# Tuning a minibinder against a Pseudomonas Arc family protein

The target was an Arc family DNA-binding protein from Pseudomonas, or possibly one domain of it.

Target sequence: MSEQDNKADSHLLDKFVLRMPDGLRPSINTQAKANHRSMNGEMIFRLERSLQFEELYNNQRRLNAILLQRIEELEARTC

Starting binder sequence: LSEEMQRLIVRAAMRQIEIDADALLGRVERLMRDEDASPEEVRRLLRDNHDLTRRLLEAHRAVARLDRRAARRAAA

In silico complex, binder last:
Amino acid sequence: MSEQDNKADSHLLDKFVLRMPDGLRPSINTQAKANHRSMNGEMIFRLERSLQFEELYNNQRRLNAILLQRIEELEARTC
Amino acid sequence: LSEEMQRLIVRAAMRQIEIDADALLGRVERLMRDEDASPEEVRRLLRDNHDLTRRLLEAHRAVARLDRRAARRAAA
Repeated sequence: MSEQDNKADSHLLDKFVLRMPDGLRPSINTQAKANHRSMNGEMIFRLERSLQFEELYNNQRRLNAILLQRIEELEARTC
Repeated sequence: LSEEMQRLIVRAAMRQIEIDADALLGRVERLMRDEDASPEEVRRLLRDNHDLTRRLLEAHRAVARLDRRAARRAAA
């Protein structure tokens, strides 16, 4: 790779070809129009929303396990 | 309420959930350093974590409902 390619390509967005099951493309297109976004913009928004939800939910599961273990530790002190 | 306004309300709820999650994490970190913490203090945090999880799921479902309405409207 040339030196110029390394520097210039830092601003290029990653590209990916997505193969969609039947029905998904028109569903996303309907949402993109309703939200005044391109198809690409709507897909990125939904992917980011999904990752955010997953991260928050997984964090809550981890906290739940930590707190349950802490309760067991504290109750063992009294018995 | 307009769909735009409803989406703004859900977005604000998600933002508040993130803020409350950060605050809850801080409370848990302080409690884990507290050698004198009681089981009741921990149970209170556990209840708050369950409530936060419920709020997260409700906000997620609300977005799904708004998306279904928009899709039905566009198809009509």

All structures and binding outcomes described here were predicted by computer, not measured in the laboratory.

## The binder's second helix

The first candidate carried V63L and was predicted to bind about as readily as the starting design, which remained the running best. Binder Val63, in the second helix, rested against target Arg49, and leucine did the same. The extra carbon found no new partner, so either aliphatic side chain appeared to serve.

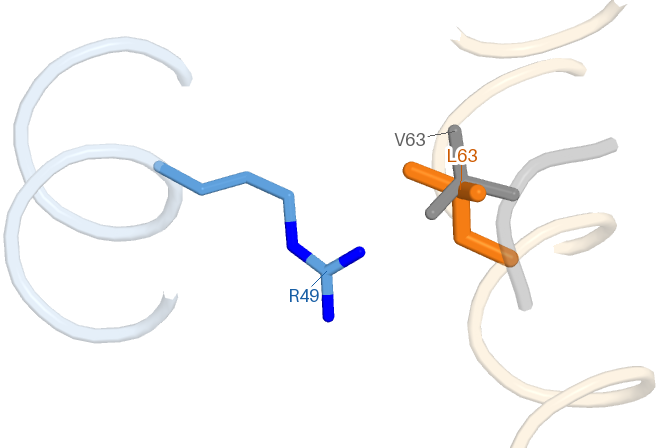
V63L beside target Arg49, with the old side chain in gray, the new one in orange and the target in blue. Dashes in these pictures mark polar contacts in a single prediction; the text goes by what most predictions agree on, which may be fewer bonds.

Compared with the running best, L46F showed a loss of predicted affinity. Binder Leu46 nestled among target Asn64, Leu67 and Leu68, and phenylalanine kept these neighbors while also reaching Ile71. The added contact did not pay, perhaps because a rigid, flat ring suited this surface less well than a branched chain.

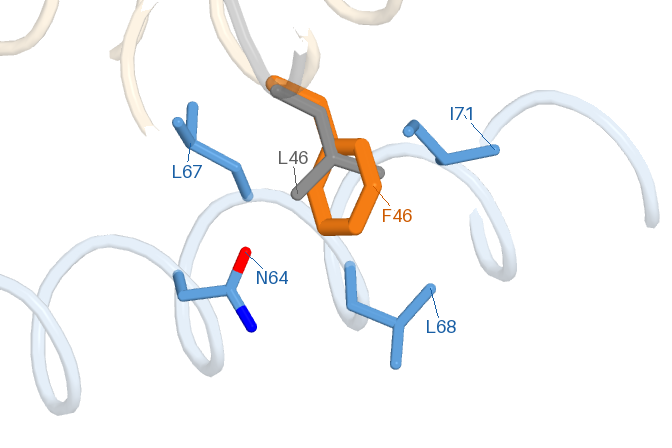
L46F with target Asn64, Leu67, Leu68 and Ile71.

With A70G, modelled binding was diminished. Alanine and glycine both only grazed target Ala34, but nearby binder Asp67 stopped packing against target Gln31. Glycine favors helices much less than alanine does, so it may have loosened this end of the second helix.

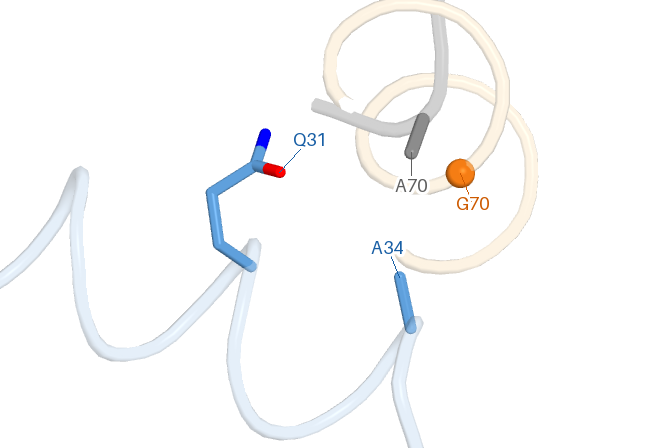
A70G near target Gln31 and Ala34.

For L56K, the predicted strength of binding shrank sharply. Binder Leu56 had sat in a hydrophobic patch formed by target Phe53, Leu56 and Tyr57, and the lysine candidate could not be placed on the target with confidence. The likely cause was the cost of burying a charge among nonpolar side chains.

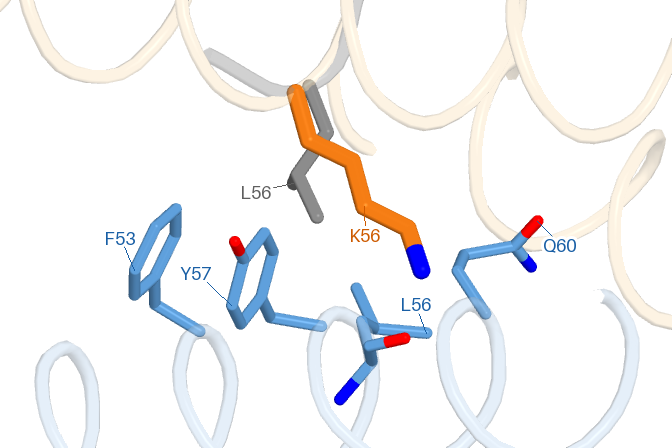
L56K laid onto the earlier pose, with target Phe53, Leu56, Tyr57 and Gln60.

In computed binding, D67T fell far short of the running best. Binder Asp67 had formed salt bridges with target Arg46 and Arg49, and met target Gln31 through packing and a backbone hydrogen bond. No reliable complex emerged with threonine, plausibly because a neutral side chain could not replace the attraction to those arginines.

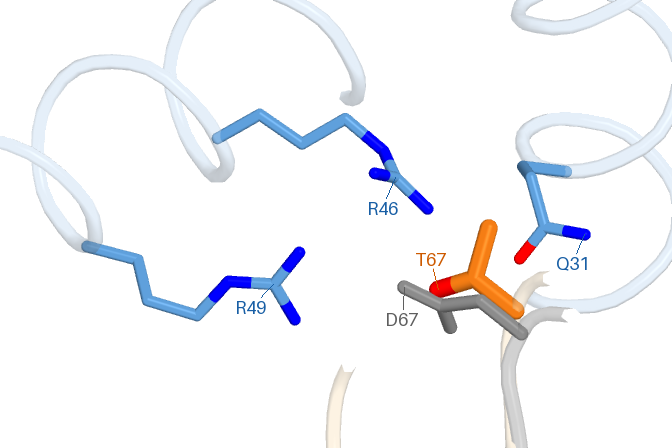
D67T overlaid on the earlier pose, with target Gln31, Arg46 and Arg49.

Against the running best, R43L+L46M ranked lower for predicted binding. Leucine at binder position 43 still touched target Ile71 but gave up arginine's salt bridge to Glu75, and binder Pro39 also lost contact with that glutamate. Binder Met46 kept target Leu67 and Leu68 but let go of Asn64. Either mutation could have caused the decline.

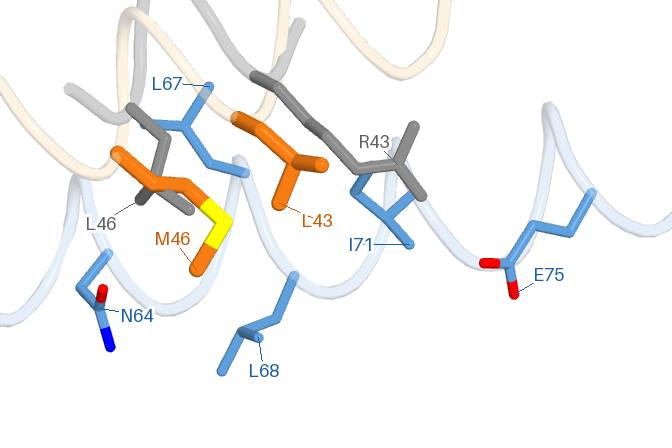
R43L+L46M with target Asn64, Leu67, Leu68, Ile71 and Glu75.

## The loop, the first helix and their neighbors

Carrying D34G+T53W, the binder was predicted to bind far less readily. Its loop residue Asp34 had made a backbone hydrogen bond to target Arg70, and its Thr53 had leaned on target Tyr57. The new complex was too uncertain to interpret. Glycine may have made the loop too flexible, or tryptophan may have crowded the interface.

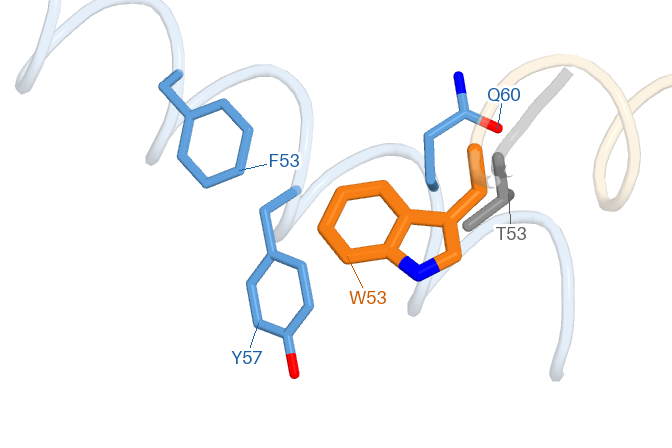
T53W with target Phe53, Tyr57 and Gln60.

The R7T candidate showed a large loss of predicted affinity. Binder Arg7, in the first helix, had only brushed target Asn35, yet the threonine version had no dependable placement. So faint a contact did not explain the result.

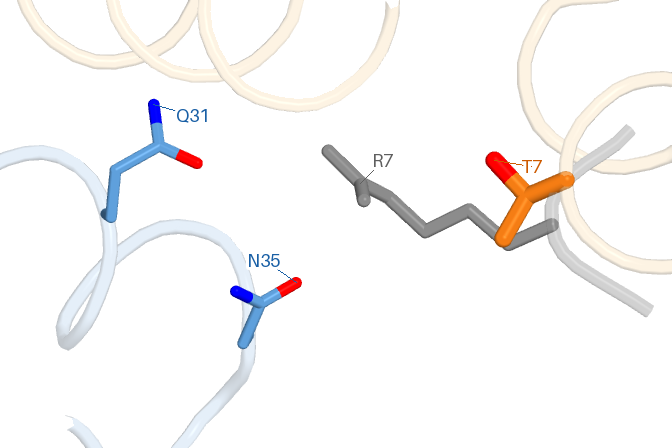
R7T set onto the earlier pose, near target Gln31 and Asn35.

With E18H+M32I, computed binding was weakened. In the binder's first helix, Glu18 had hydrogen-bonded to target Gln52 and touched target Leu56, while Met32 lay against target Ile66 and Arg70. The candidate's position on the target was uncertain. Isoleucine may have lacked methionine's reach, but its effect could not be separated from that of histidine.

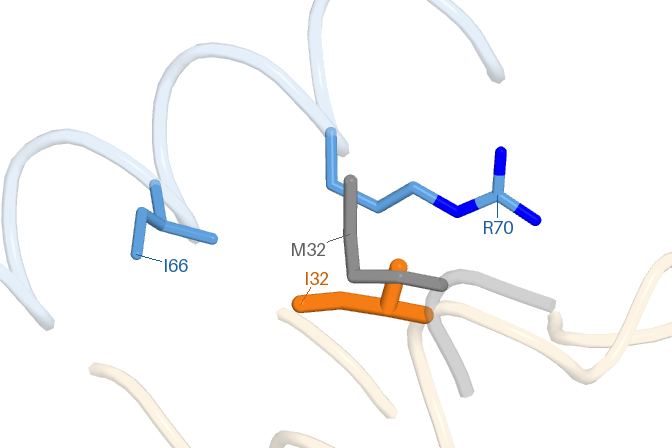
M32I beside target Ile66 and Arg70.

For A37W, the expected strength of binding dropped steeply. Binder Ala37 sat in the loop, just within reach of target Leu74, and the tryptophan candidate gave no trustworthy arrangement. Light contact need not mean spare room, and the large ring may have disturbed the loop.

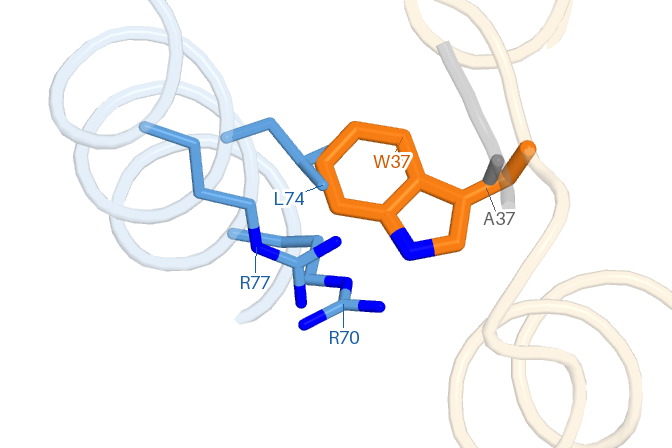
A37W laid onto the earlier pose, with target Arg70, Leu74 and Arg77.

The L24V+M32W+E35Y candidate greatly underperformed the running best in modelled binding. Binder Leu24 had skimmed target Gln60, binder Met32 had covered target Ile66 and Arg70, and the backbone of binder Glu35 had hydrogen-bonded to target Arg77. The new contacts could not be read with confidence. Added aromatic bulk and valine's weaker preference for helices were both possible causes.

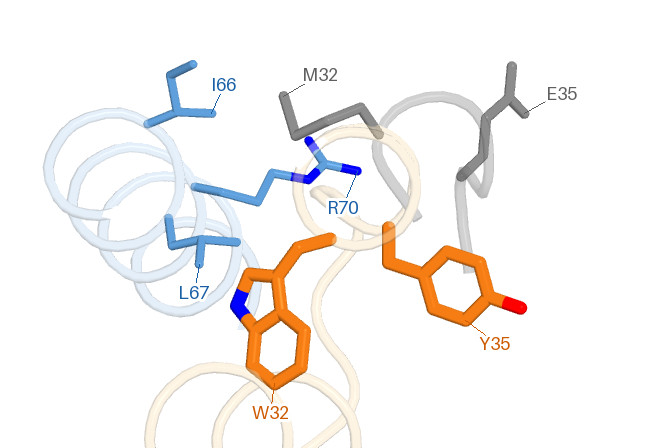
M32W+E35Y overlaid on the earlier pose, with target Ile66, Leu67 and Arg70.

A37L ranked below the running best for predicted binding. Where binder Ala37 had lightly met target Leu74, leucine left the whole placement in doubt. The penalty was milder than with tryptophan, consistent with a loop position that preferred a small residue.

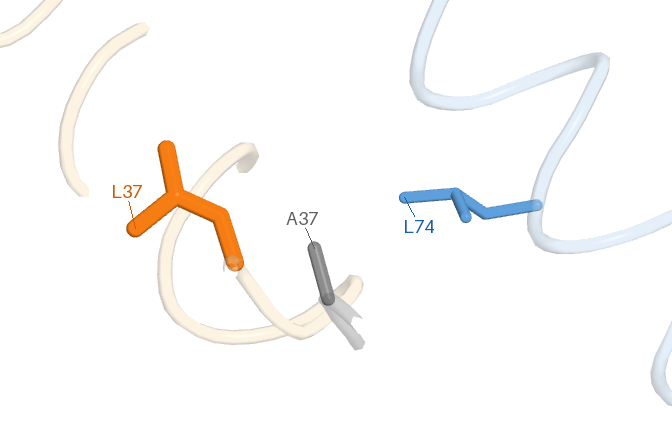
A37L next to target Leu74.

With V42A, the binder was predicted to bind more readily, and this candidate became the running best. Binder Val42, early in the second helix, had pressed against target Leu67, Arg70 and Ile71, whereas alanine touched only Ile71. Reduced contact alone did not explain the gain. Alanine may have relieved crowding or steadied the helix, which it favors more than valine does.

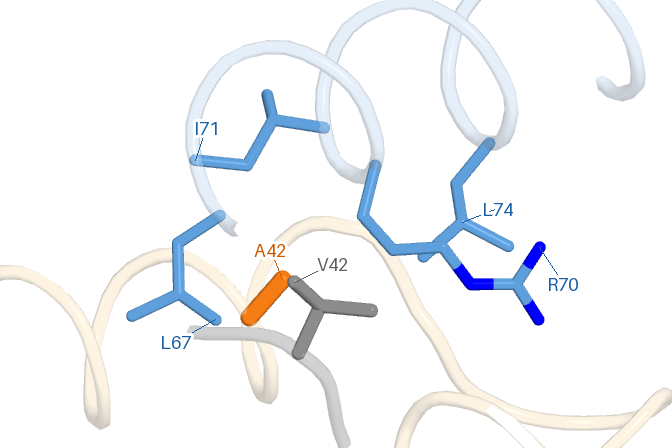
V42A with target Leu67, Arg70, Ile71 and Leu74.

## The middle of the interface and its flanks

Added to V42A, E18A+H60R brought a gain in predicted affinity and was carried forward. Binder Ala18 gave up glutamate's hydrogen bond to target Gln52 and only grazed target Leu56, while binder Arg60 lay on target Phe53 as histidine had. Packing was lost between binder Leu57 and target Phe53, and between binder Asp67 and target Gln31.

These contacts offered no clear reason for the gain. Alanine may have avoided the cost of partly burying a charge, or arginine may have interacted better with the aromatic ring, but neither was tested alone.

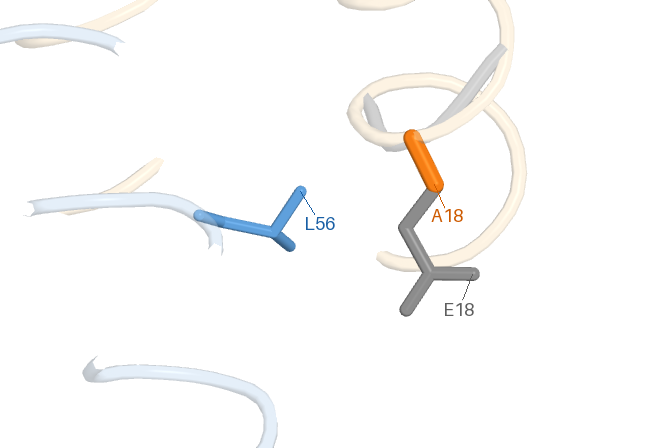
E18A near target Leu56, with the old binder laid onto the new pose.

With R11E+N49S+L52I, modelled binding was enhanced, giving a new running best. Binder Arg11 had had no steady partner, while Glu11 lightly touched target Arg37 and Phe45. Binder Asn49 had hydrogen-bonded to the backbone of target Gln60, whereas Ser49 bonded to both Gln60 and Asn64. Binder Ile52 rested on that same glutamine, as leucine had.

Elsewhere, binder Asp67 regained its packing on target Gln31 but lost its salt bridge to Arg49. Binder His50 lost its hydrogen bond to target Asn64, and binder Arg7 came close to the like-charged target Arg46. Serine's bonding, or an acid near the target's arginines, may have outweighed these costs.

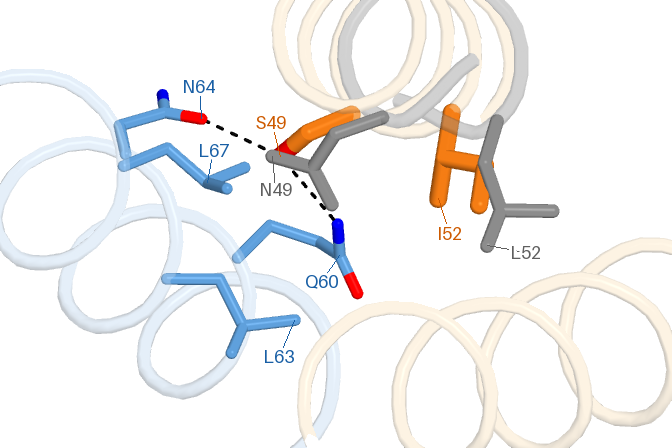
N49S+L52I with target Gln60, Leu63, Asn64 and Leu67.

For A71S, the predicted strength of binding held about steady, and the mutation was not kept. Binder Ala71 had brushed target Thr30 and Gln31. Serine formed a hydrogen bond to that glutamine, and binder Glu11 gained a salt bridge to target Arg37. Polar contacts at the edge of an interface compete with water, which may be why these added so little.

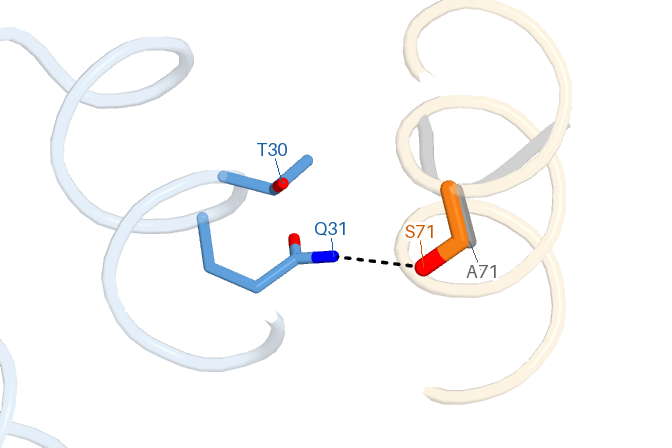
A71S beside target Thr30 and Gln31.

The A18E+S49N+I52L candidate underperformed the running best in computed binding. These mutations restored starting residues and their contacts: binder Glu18 bonded to target Gln52, binder Asn49 bonded to the backbone of target Gln60, and binder Leu52 lay against that glutamine. Binder Leu57 recovered target Phe53, and binder Asp67 its salt bridge to target Arg49.

However, serine's bond to target Asn64 disappeared, and binder Arg7 approached the like-charged target Arg49. Because binder Glu11 and Arg60 were still present, the decline suggested that Ala18, Ser49 and Ile52 mattered as a group.

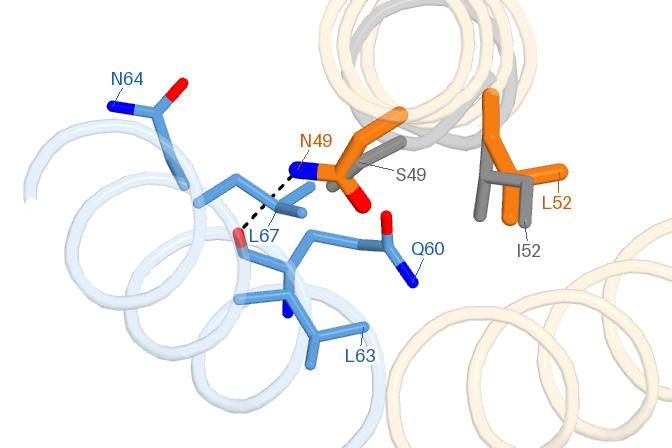
S49N+I52L with target Gln60, Leu63, Asn64 and Leu67.

A21N+L25M ranked about level with the running best for predicted binding and was not carried forward. Binder Ala21 had only skimmed target Leu56 and Gln60, while asparagine packed against the former and hydrogen-bonded to the latter. Binder Met25 met target Leu63 more fully than leucine had, and binder Ala37 settled against target Leu74. Asparagine's poor fit to helices or the cost of ordering methionine may have offset these contacts.

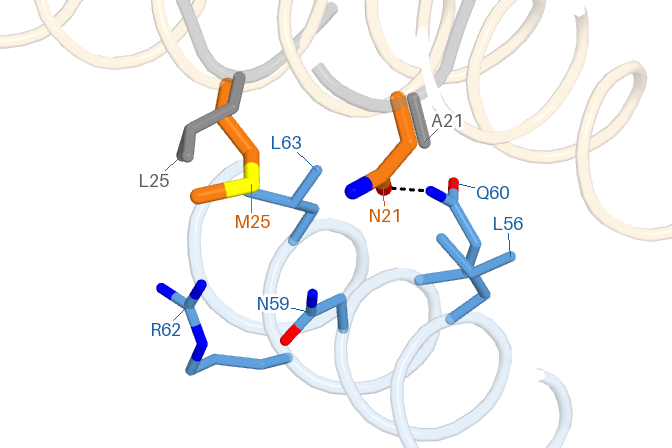
A21N+L25M with target Leu56, Asn59, Gln60, Arg62 and Leu63.

Bearing E11K+L46F, the binder was predicted to bind less readily. Binder Lys11 lost glutamate's light contacts with target Arg37 and Phe45, and binder Phe46 kept target Asn64, Leu67 and Ile71 but lost Leu68. Binder Arg7 now lay near target Arg49 instead of Arg46, and binder Asp67 again bridged to Arg49. L46F had already fared worse alone, so it may have contributed here, while the effect of the charge reversal remained unresolved.

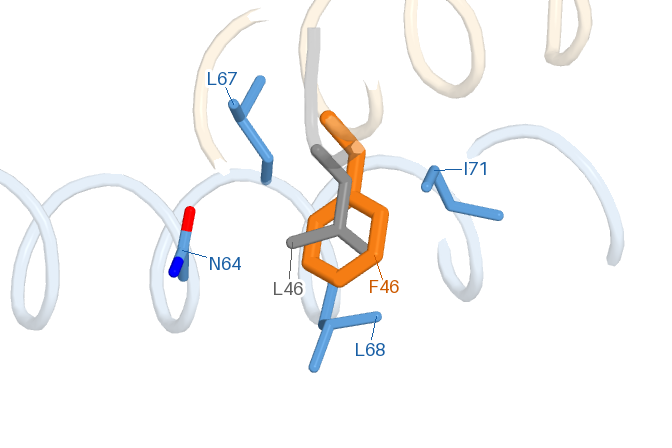
L46F among target Asn64, Leu67, Leu68 and Ile71.

## The interface as a whole

The best design overall carried R11E+E18A+V42A+N49S+L52I+H60R. Its predicted binding was far better than that of the starting design, and its interface was modelled with confidence.

Final binder sequence: LSEEMQRLIVEAAMRQIAIDADALLGRVERLMRDEDASPEEARRLLRDSHDITRRLLEARRAVARLDRRAARRAAA

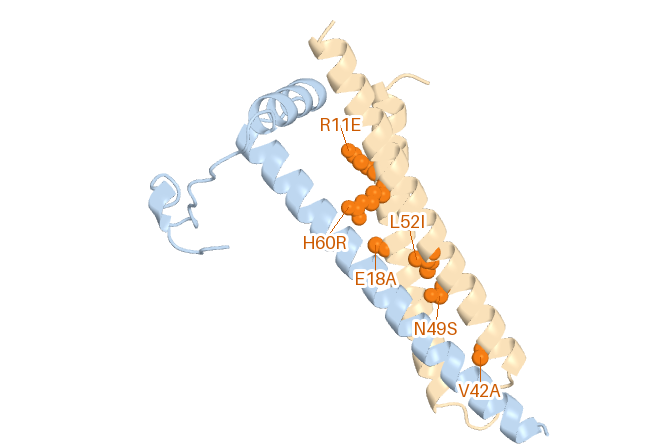
The final complex, with the target in pale blue, the binder in pale orange and side chains that differ from the start as orange spheres.

The predictions favored a binder whose second helix laid aliphatic side chains along the target, notably Leu46 against target Leu67, Leu68 and Ile71, and Leu56 against target Phe53, Leu56 and Tyr57. Complementary charges flanked this strip, with binder Asp67 facing target Arg46 and binder Arg43 facing target Glu75. Near the loop, binder Met32 covered target Ile66 and Arg70, while the loop's backbone bonded to target Arg70 and Arg77.

Small side chains were preferred at binder positions 37 and 42, and alanine over glycine at 70. Binder Ala18, a short polar Ser49 and a branched Ile52 were favored together, while Glu11 and Arg60 were supported only within combinations.

The predictions argued against lysine at binder position 56, phenylalanine at 46, bulk at 37, and threonine in place of Asp67 or Arg7. Extra contacts from positions 21, 25 and 71 brought no clear benefit, so suitable size and charge appeared to matter more than touching more of the target.